# Nanobody swaps against a fungal acylphosphatase

Target, an acylphosphatase from leotiomyceta: MAKRIAFEVYGLVQGVCFRDFTQRRANSYGITGWCRNTAQGSVQGEAQGEEEPLGKLMKDISSGPSHARVDGVDKTDIELKEGETKFQVVR

Starting nanobody: QVQLVESGGGLVQSGDSLRLSCTASGRLSNFLAVGWYRQAPGKRRELVADIYSSGNINYADSVKGRFTISRDNTKDTVYLQMNSLKPEDTAVYYCNALSRSTLQLYWGKGTQVTVSS

Co-folded model of the target and the binder:
């Protein structure tokens, strides 16, 4: 059963290829959505997919890429969105 | 509140085997995934192995063929059988569980594994 989440990742997560990391992992799992850097120094986004792929993505972003330090991840269930075909980094 | 308690770590020689255990305070079947991460000195924590409620199992490339993850839902315990240990397997090993309903991660306090040459 598909679900959609909004997430925000805190820590040393900008300028470390976090968004590219998230995009590659999400697309490899068949997850659609988006992520971006915020003015406050976090990475935020939305992810939609099946339960297990979303779990894999959550574990990946909780670790982050090699130069990141993840201090926390917030998650909220949100309504499904139609028409998404991939996960993209957005501005 | 979820508690994860690891055991089975220790000091061994290269080529030896160890089995790690992690017991959950709640029912293991309530988690979407359970598994093991490790953190070596000066390195970032990395996934070693996990097992999803569907039965899907994943291993880090560095441990494939040497480590085996399994679970016993009647004992609420997940195991990591580590064979052919190498000095580069030296790390603190952490049990990890992923809540199905909230996608929240829970962590054990870790157990030290040291492999001497």
């Amino acid at each position: 059963m598909a679900k959609r989440i909004a997430f925000e990742v805190y820590g040393l997560v900008q300028g470390v290829c976090f968004r590219d990391f998230t995009q590659r992992r999400a697309n490899s799992y068949g997850i659609t959505g988006w992520c971006r850097n915020t003015a406050q120094g976090s990475v935020q986004g939305e992810a939609q997919g099946e339960e297990e792929p979303l779990g894999k993505l959550m574990k990946d972003i909780s670790s982050g890429p090699s130069h990141a330090r993840v201090d926390g991840v917030d998650k909220t269930d949100i309504e499904l969105k139609e028409g998404e075909t991939k996960f993209q980094v957005v501005r | 509140q979820v508690q994860l308690v690891e055991s089975g770590g220790g000091l061994v020689q290269s080529g030896d085997s160890l089995r790690l255990s992690c017991t959950a305070s709640g029912r293991l079947s309530n988690f979407l995934a359970v598994g093991w991460y490790r953190q070596a000195p000066g390195k970032r924590r990395e996934l070693v192995a996990d097992i999803y409620s569907s039965g899907n199992i994943n291993y880090a490339d560095s441990v494939k063929g040497r480590f085996t993850i399994s679970r016993d839902n009647t004992k609420d315990t997940v195991y990591l059988q580590m064979n052919s240990l190498k000095p580069e397997d030296t790390a603190v090993y952490y049990c990890n569980a992923l809540s199905r309903s909230t996608l929240q991660l829970y962590w054990g306090k870790g157990t030290q594994v040291t492999v001497s040459s």

The site centered on the target's helical stretch from Glu51 to Ser63, flanked by strands and a loop. It offered negative charge at target Glu51 and Glu52, positive charge at Lys56 and Lys59, and nonpolar surface around Gly55 and Met58. All structures and binding effects here were computed from a model of the interface, not measured.

Numbering is sequential along each chain, with no antibody scheme, and residues are the binder's unless assigned to the target. Each mutant was built on the baseline, meaning the best design up to that point.

## 1. Position 98

Versus the starting baseline, methionine in place of Leu98 was predicted to bind better. In CDR3, leucine had rested against target Gly55 and Lys59. Methionine kept only the glycine contact, and framework Tyr37 also left that lysine. These losses did not explain the gain, though an unbranched, flexible side chain may have fitted the helix more easily. The swap was carried forward.

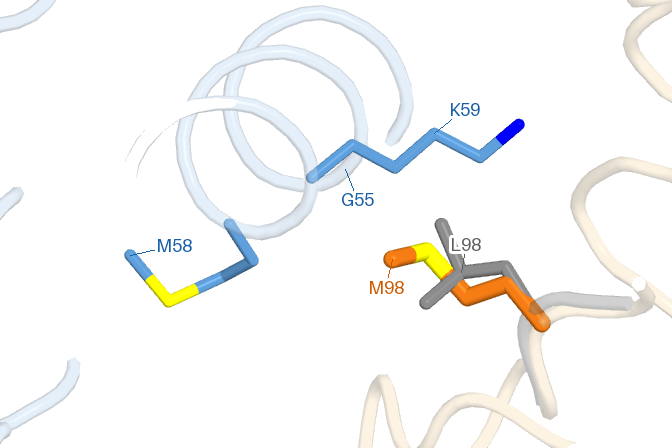
Methionine in place of Leu98 near target Gly55, Met58 and Lys59, with the old side chain gray, the new one orange and target residues blue. The close-ups each come from a single predicted structure, whose polar contacts are dashed; the text goes by what most predictions agree on, which may be fewer bonds.

## 2. Positions 58 and 103

Computationally, the mutant carrying tryptophan in place of Asn58 and methionine in place of Leu103 bound comparably to the baseline. In CDR2, Trp58 leaned on target Lys56 as Tyr52 let go of it. In CDR3, Met103 traded target Met58 for Glu51 and Gly55. Gains and losses may have canceled, and neither swap was kept.

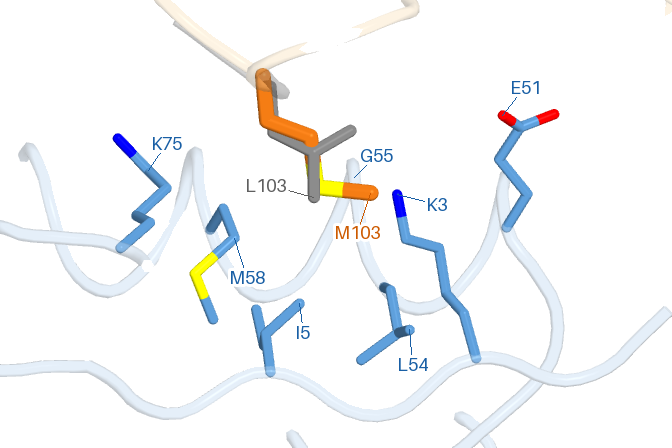
Methionine in place of Leu103, with target Leu54, Met58 and Lys75.

## 3. Positions 32, 54, 96 and 100

The binder bearing aspartate in place of Leu32, isoleucine in place of Ser54, glutamine in place of Asn96 and tyrosine in place of Arg100 was predicted to stick far worse than the baseline. Asp32 in CDR1 lost leucine's packing on target Glu51 and Glu52, and Ile54 in CDR2 lacked serine's hydroxyl for bonding to the latter. In CDR3, Tyr100 still touched the helix but gave up the salt bridge to target Glu51. A new hydrogen bond from Gln96 to target Lys59 apparently could not compensate.

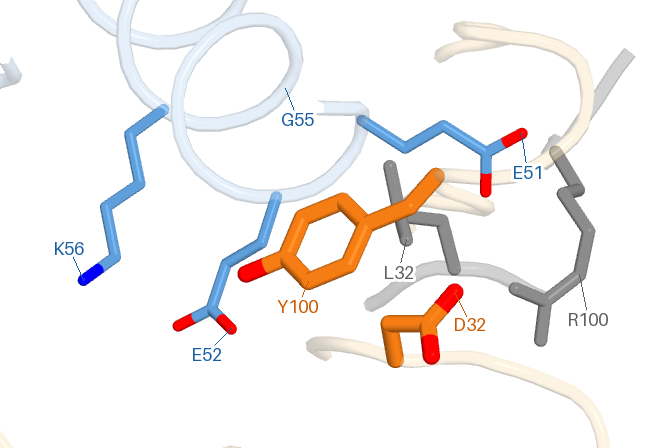
Tyrosine in place of Arg100 and aspartate in place of Leu32, with target Glu51 and Glu52.

## 4. Positions 33 and 56

Versus the baseline, aspartate in place of Ala33 with serine in place of Asn56 gave much weaker predicted binding. Asp33 in CDR1 gained a salt bridge to target Lys59, while position 56 in CDR2 stayed peripheral. However, Leu105 left that lysine, and framework Arg44 lost a hydrogen bond to target Gly64. Since Asp50 already paired with the lysine, a second acid may have crowded it.

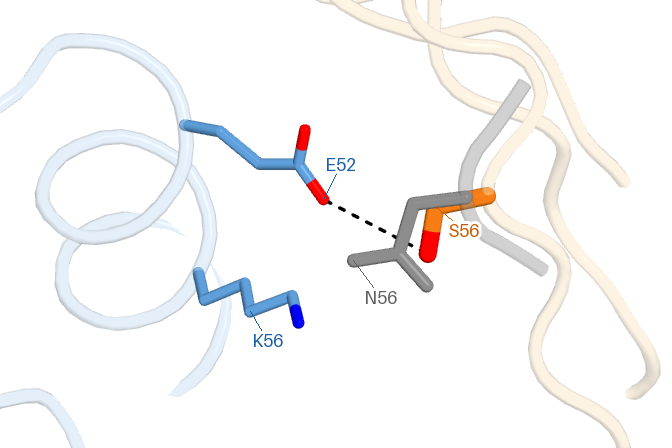
Serine in place of Asn56, with target Glu52 and Lys56.

## 5. Positions 52, 56, 58 and 105

Computationally, the mutant carrying tryptophan in place of Tyr52, lysine in place of Asn56, serine in place of Asn58 and methionine in place of Leu105 bound more favorably than the baseline. In CDR2, the larger ring of Trp52 extended tyrosine's coverage of target Glu52 and Lys56 to Gly55 and Lys59. Neighboring Ser53 gained hydrogen bonds to target Glu52. Binder positions 56 and 58 made little or no contact, and Met105 in CDR3 stayed on target Lys59. Tryptophan was a plausible contributor but was not tested alone. All four swaps entered the baseline.

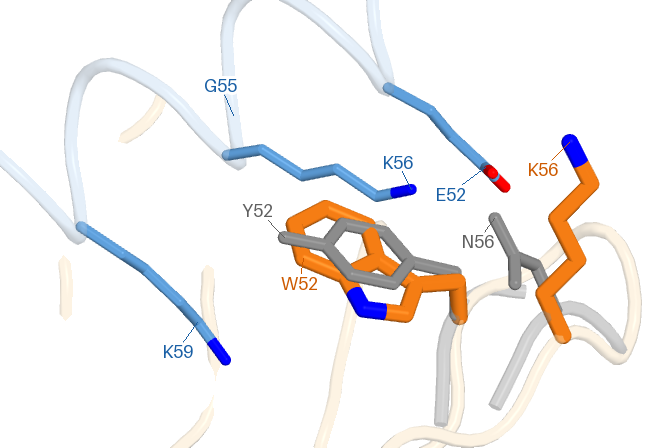
Tryptophan in place of Tyr52 and lysine in place of Asn56, with target Glu52, Gly55, Lys56 and Lys59.

## 6. Positions 54 and 103

The binder bearing tryptophan in place of Ser54 and phenylalanine in place of Leu103 was expected to hold the target far less well than the baseline. Phe103 reached further, to target Lys3 and Ile5. Trp54, however, merely lay against target Glu52, where serine had made hydrogen bonds. Leu32 and Trp52 also lost that glutamate, suggesting that the added bulk displaced them.

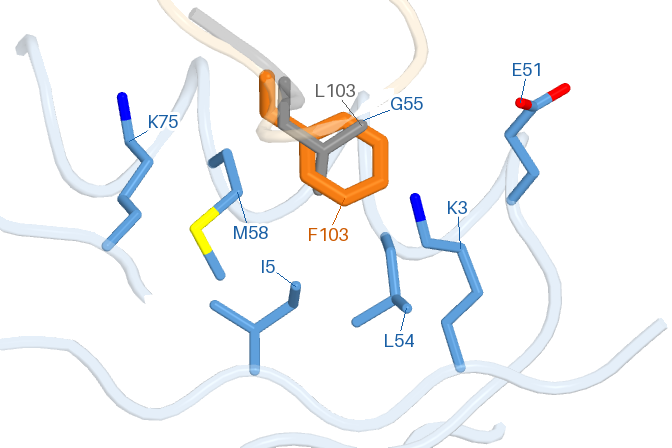
Phenylalanine in place of Leu103, with target Lys3, Ile5, Leu54 and Met58.

## 7. Position 32

Versus the baseline, glutamate in place of Leu32 was predicted to bind far worse. Leucine had packed against target Glu51 and Glu52, and the mutant yielded no reliable pose. Losing that nonpolar fit probably mattered, perhaps compounded by placing an acid beside two others.

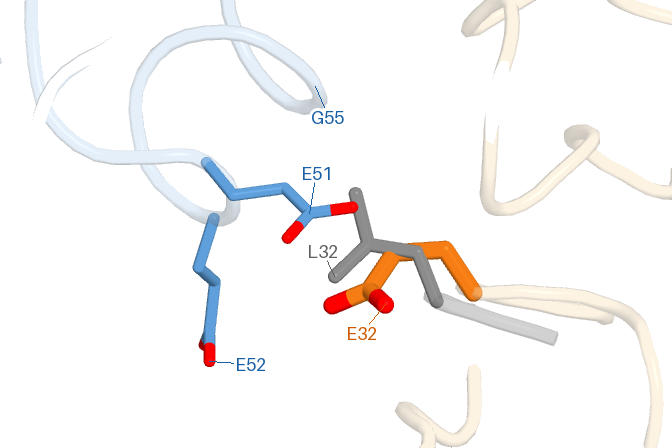
Glutamate in place of Leu32, with target Glu51, Glu52 and Gly55.

## 8. Positions 32, 50, 53 and 101

Computationally, the mutant carrying serine in place of Leu32, tyrosine in place of Asp50, threonine in place of Ser53 and asparagine in place of Ser101 bound much less favorably than the baseline. Its placement was uncertain. Serine offered little of leucine's packing surface, and tyrosine could not reproduce the salt bridge from CDR2 to target Lys59, but the causes could not be separated.

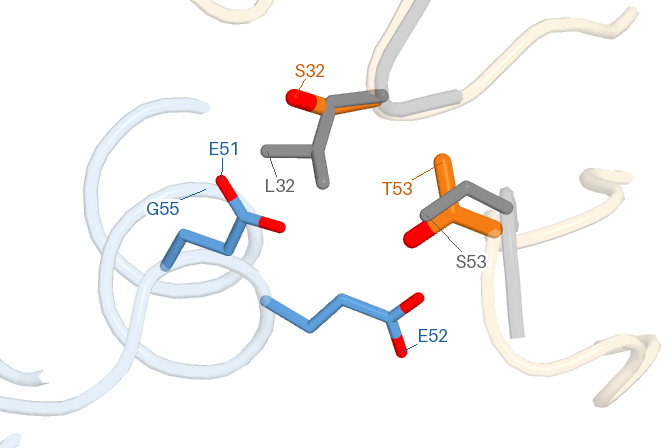
Serine in place of Leu32 and threonine in place of Ser53, overlaid on the baseline pose near target Glu51 and Glu52.

## 9. Positions 32, 50, 100 and 101

The binder bearing methionine in place of Leu32, phenylalanine in place of Asp50, tyrosine in place of Arg100 and glutamate in place of Ser101 was predicted to stick far worse than the baseline. No dependable pose emerged. The swaps removed the salt-bridge partners of both target Lys59 and Glu51, so methionine's own effect remained unclear.

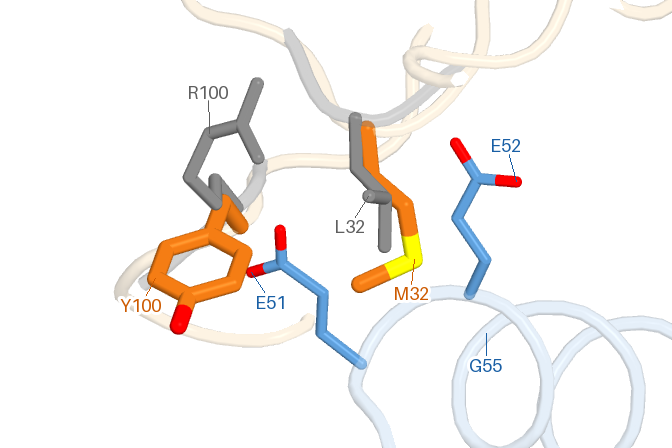
Methionine in place of Leu32 and tyrosine in place of Arg100, overlaid on the baseline pose near target Glu51 and Glu52.

## 10. Positions 50 and 103

Versus the baseline, glutamate in place of Asp50 with phenylalanine in place of Leu103 gave weaker predicted binding. Glu50 preserved the salt bridge to target Lys59, and Phe103 touched more of the helix and strands than leucine had. The contacts did not explain the decline, though either larger side chain may have fitted less comfortably.

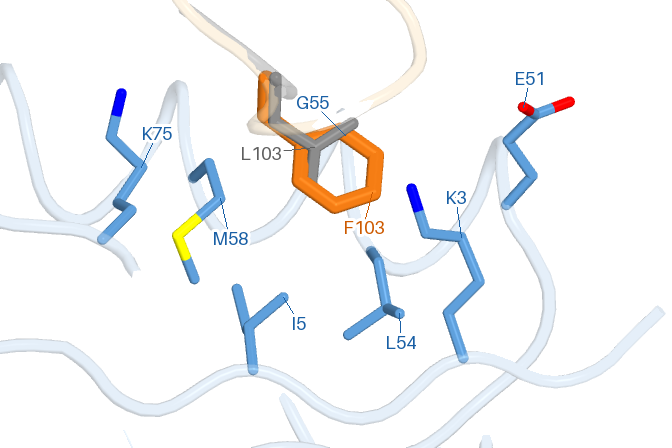
Phenylalanine in place of Leu103, with target Ile5, Glu51, Leu54 and Met58.

## 11. Position 32

Computationally, the mutant carrying histidine in place of Leu32 bound far less favorably than the baseline, and could not be placed with confidence. Histidine is not acidic, so repulsion from target Glu51 and Glu52 could not account for both single swaps here. Leucine's shape and nonpolar character seemed to matter.

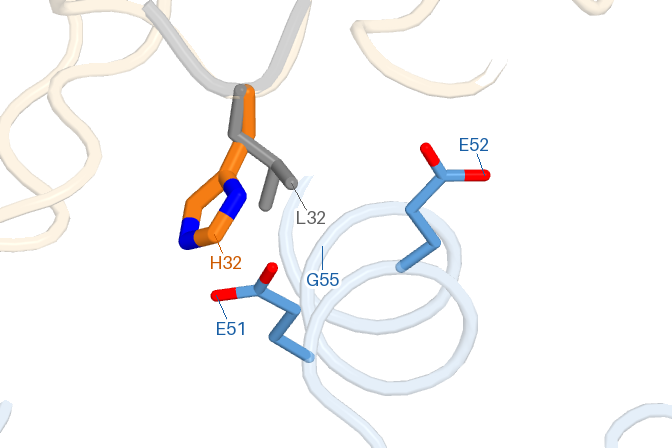
Histidine in place of Leu32, overlaid on the baseline pose near target Glu51 and Glu52.

## 12. Positions 32, 50, 54 and 96

The binder bearing tyrosine in place of Leu32, glutamate in place of Asp50, glycine in place of Ser54 and valine in place of Asn96 was expected to stick much worse than the baseline. Its pose was unresolved. Asn96 had only grazed the target, so likelier causes were the loss of leucine and of the Ser54 hydroxyl, both of which had met target Glu52.

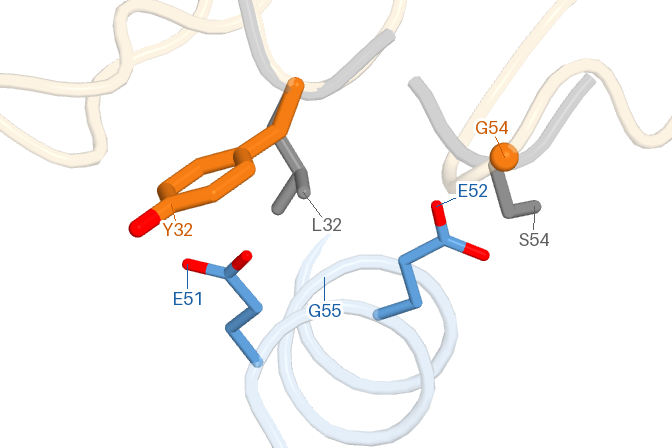
Tyrosine in place of Leu32 and glycine in place of Ser54, overlaid on the baseline pose near target Glu51 and Glu52.

## 13. Positions 53 and 54

Versus the baseline, asparagine in place of Ser53 with lysine in place of Ser54 was predicted to bind far worse. Both serines had hydrogen-bonded to target Glu52 through backbone and side chain. Asn53 made no lasting contact, and Lys54 only brushed the glutamate despite its opposite charge. Short, well-placed donors apparently counted for more than charge.

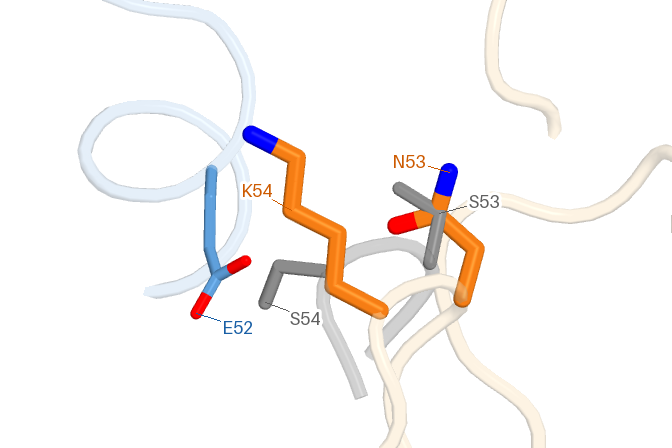
Lysine in place of Ser54 and asparagine in place of Ser53, with target Glu52.

## 14. Positions 101 and 102

Computationally, the mutant carrying lysine in place of Ser101 and alanine in place of Thr102 bound favorably compared with the baseline. Threonine had barely reached target Lys75, whereas Ala102 settled against target Lys75 and Thr76 and made a backbone hydrogen bond to Asp77. Lys101 had little contact, but Arg100 took over serine's backbone bond to target Lys3, and Leu103 gained packing on target Lys3 and Ile5. The smaller alanine may have let CDR3 approach the strands, although neither swap was isolated. Both were kept.

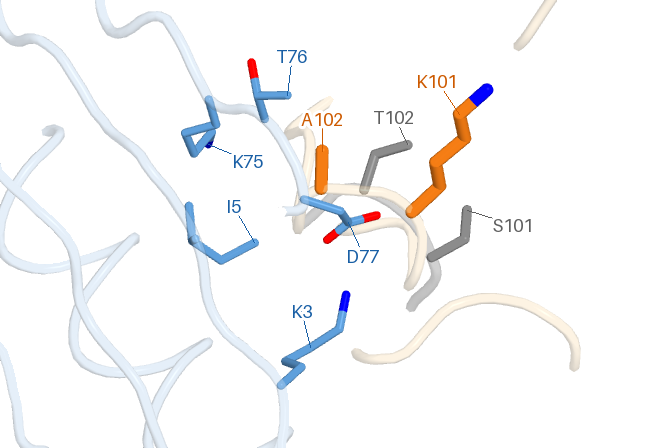
Alanine in place of Thr102 and lysine in place of Ser101, with target Lys75, Thr76 and Asp77.

## 15. Positions 53, 100, 103 and 105

The binder bearing valine in place of Ser53, aspartate in place of Arg100 and glycine in place of both Leu103 and Met105 was predicted to stick far worse than the baseline. No trustworthy pose was found. The swaps removed a hydroxyl, reversed the charge facing target Glu51 and stripped two nonpolar side chains from CDR3, any of which could have contributed.

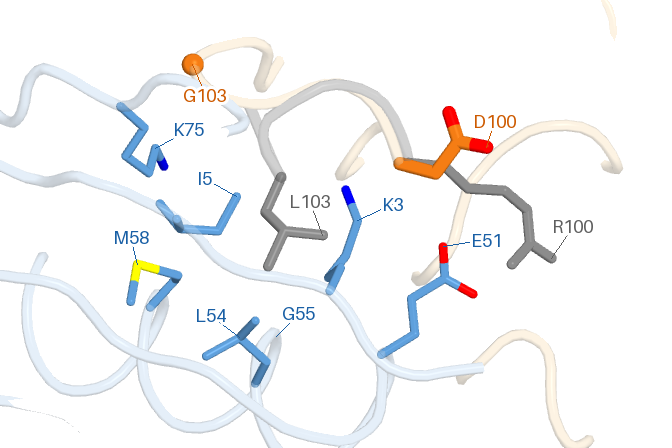
Glycine in place of Leu103 and aspartate in place of Arg100, overlaid on the baseline pose near target Ile5, Glu51 and Met58.

## 16. Positions 32, 50, 53 and 54

Versus the baseline, phenylalanine in place of Leu32, leucine in place of Asp50, alanine in place of Ser53 and tyrosine in place of Ser54 gave much weaker predicted binding. The mutant had no convincing pose. Greater hydrophobicity apparently could not replace the salt bridge to target Lys59 and the serine bonds to target Glu52.

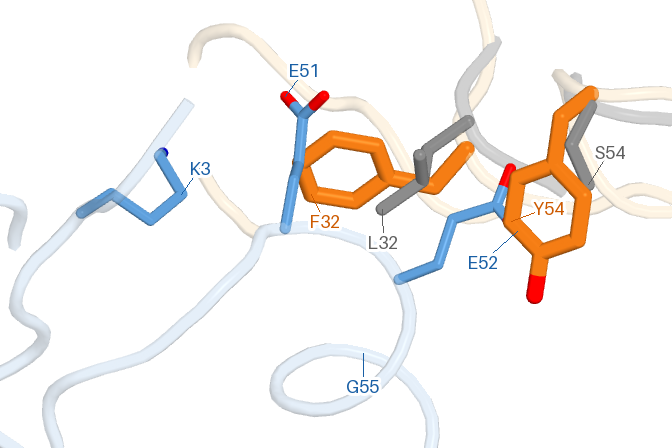
Phenylalanine in place of Leu32 and tyrosine in place of Ser54, overlaid on the baseline pose near target Glu51 and Glu52.

## 17. Positions 54 and 105

Computationally, the mutant carrying arginine in place of Ser54 and glutamine in place of Met105 bound far less favorably than the baseline, with its position in doubt. Arginine may have been too long to bond to target Glu52 as serine had, and glutamine offered less nonpolar surface to target Lys59.

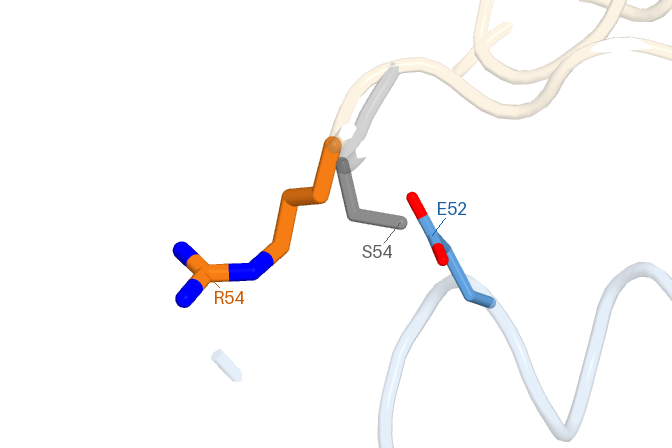
Arginine in place of Ser54, overlaid on the baseline pose near target Glu52.

## The best design and what the target favored

Mutant 14, which also carried the swaps from mutants 1 and 5, was best overall. It had a confidently modeled interface and was predicted to bind far better than the starting nanobody.

Final sequence: QVQLVESGGGLVQSGDSLRLSCTASGRLSNFLAVGWYRQAPGKRRELVADIWSSGKISYADSVKGRFTISRDNTKDTVYLQMNSLKPEDTAVYYCNAMSRKALQMYWGKGTQVTVSS

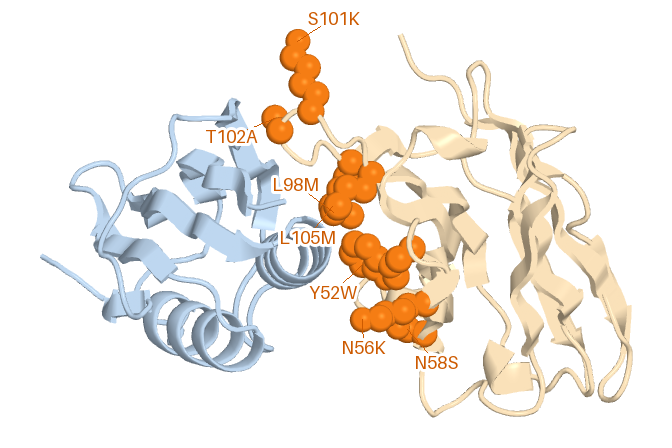
The final complex, with the target pale blue, the binder pale orange and side chains that differ from the start as orange spheres.

Around target Glu51 and Glu52, the predictions favored leucine at 32, small hydrogen-bonding serines at 53 and 54, and a salt-bridging arginine at 100. Along the helix, they favored tryptophan at 52 and methionine at 98 and 105 for packing, with aspartate at 50 pairing with target Lys59. At the strands, they favored a small alanine at 102, introduced with Lys101, and an aliphatic leucine at 103. Framework Arg44, never swapped, bonded to the target backbone from Ser63 to Ser66.

The predictions argued against replacing Leu32, altering the serine pair or giving up either salt bridge, although only Leu32 among these was tested alone. Extra contacts from phenylalanine at 103 or aspartate at 33 came only in mutants predicted to bind worse, so a close fit appeared preferable to added bulk or charge.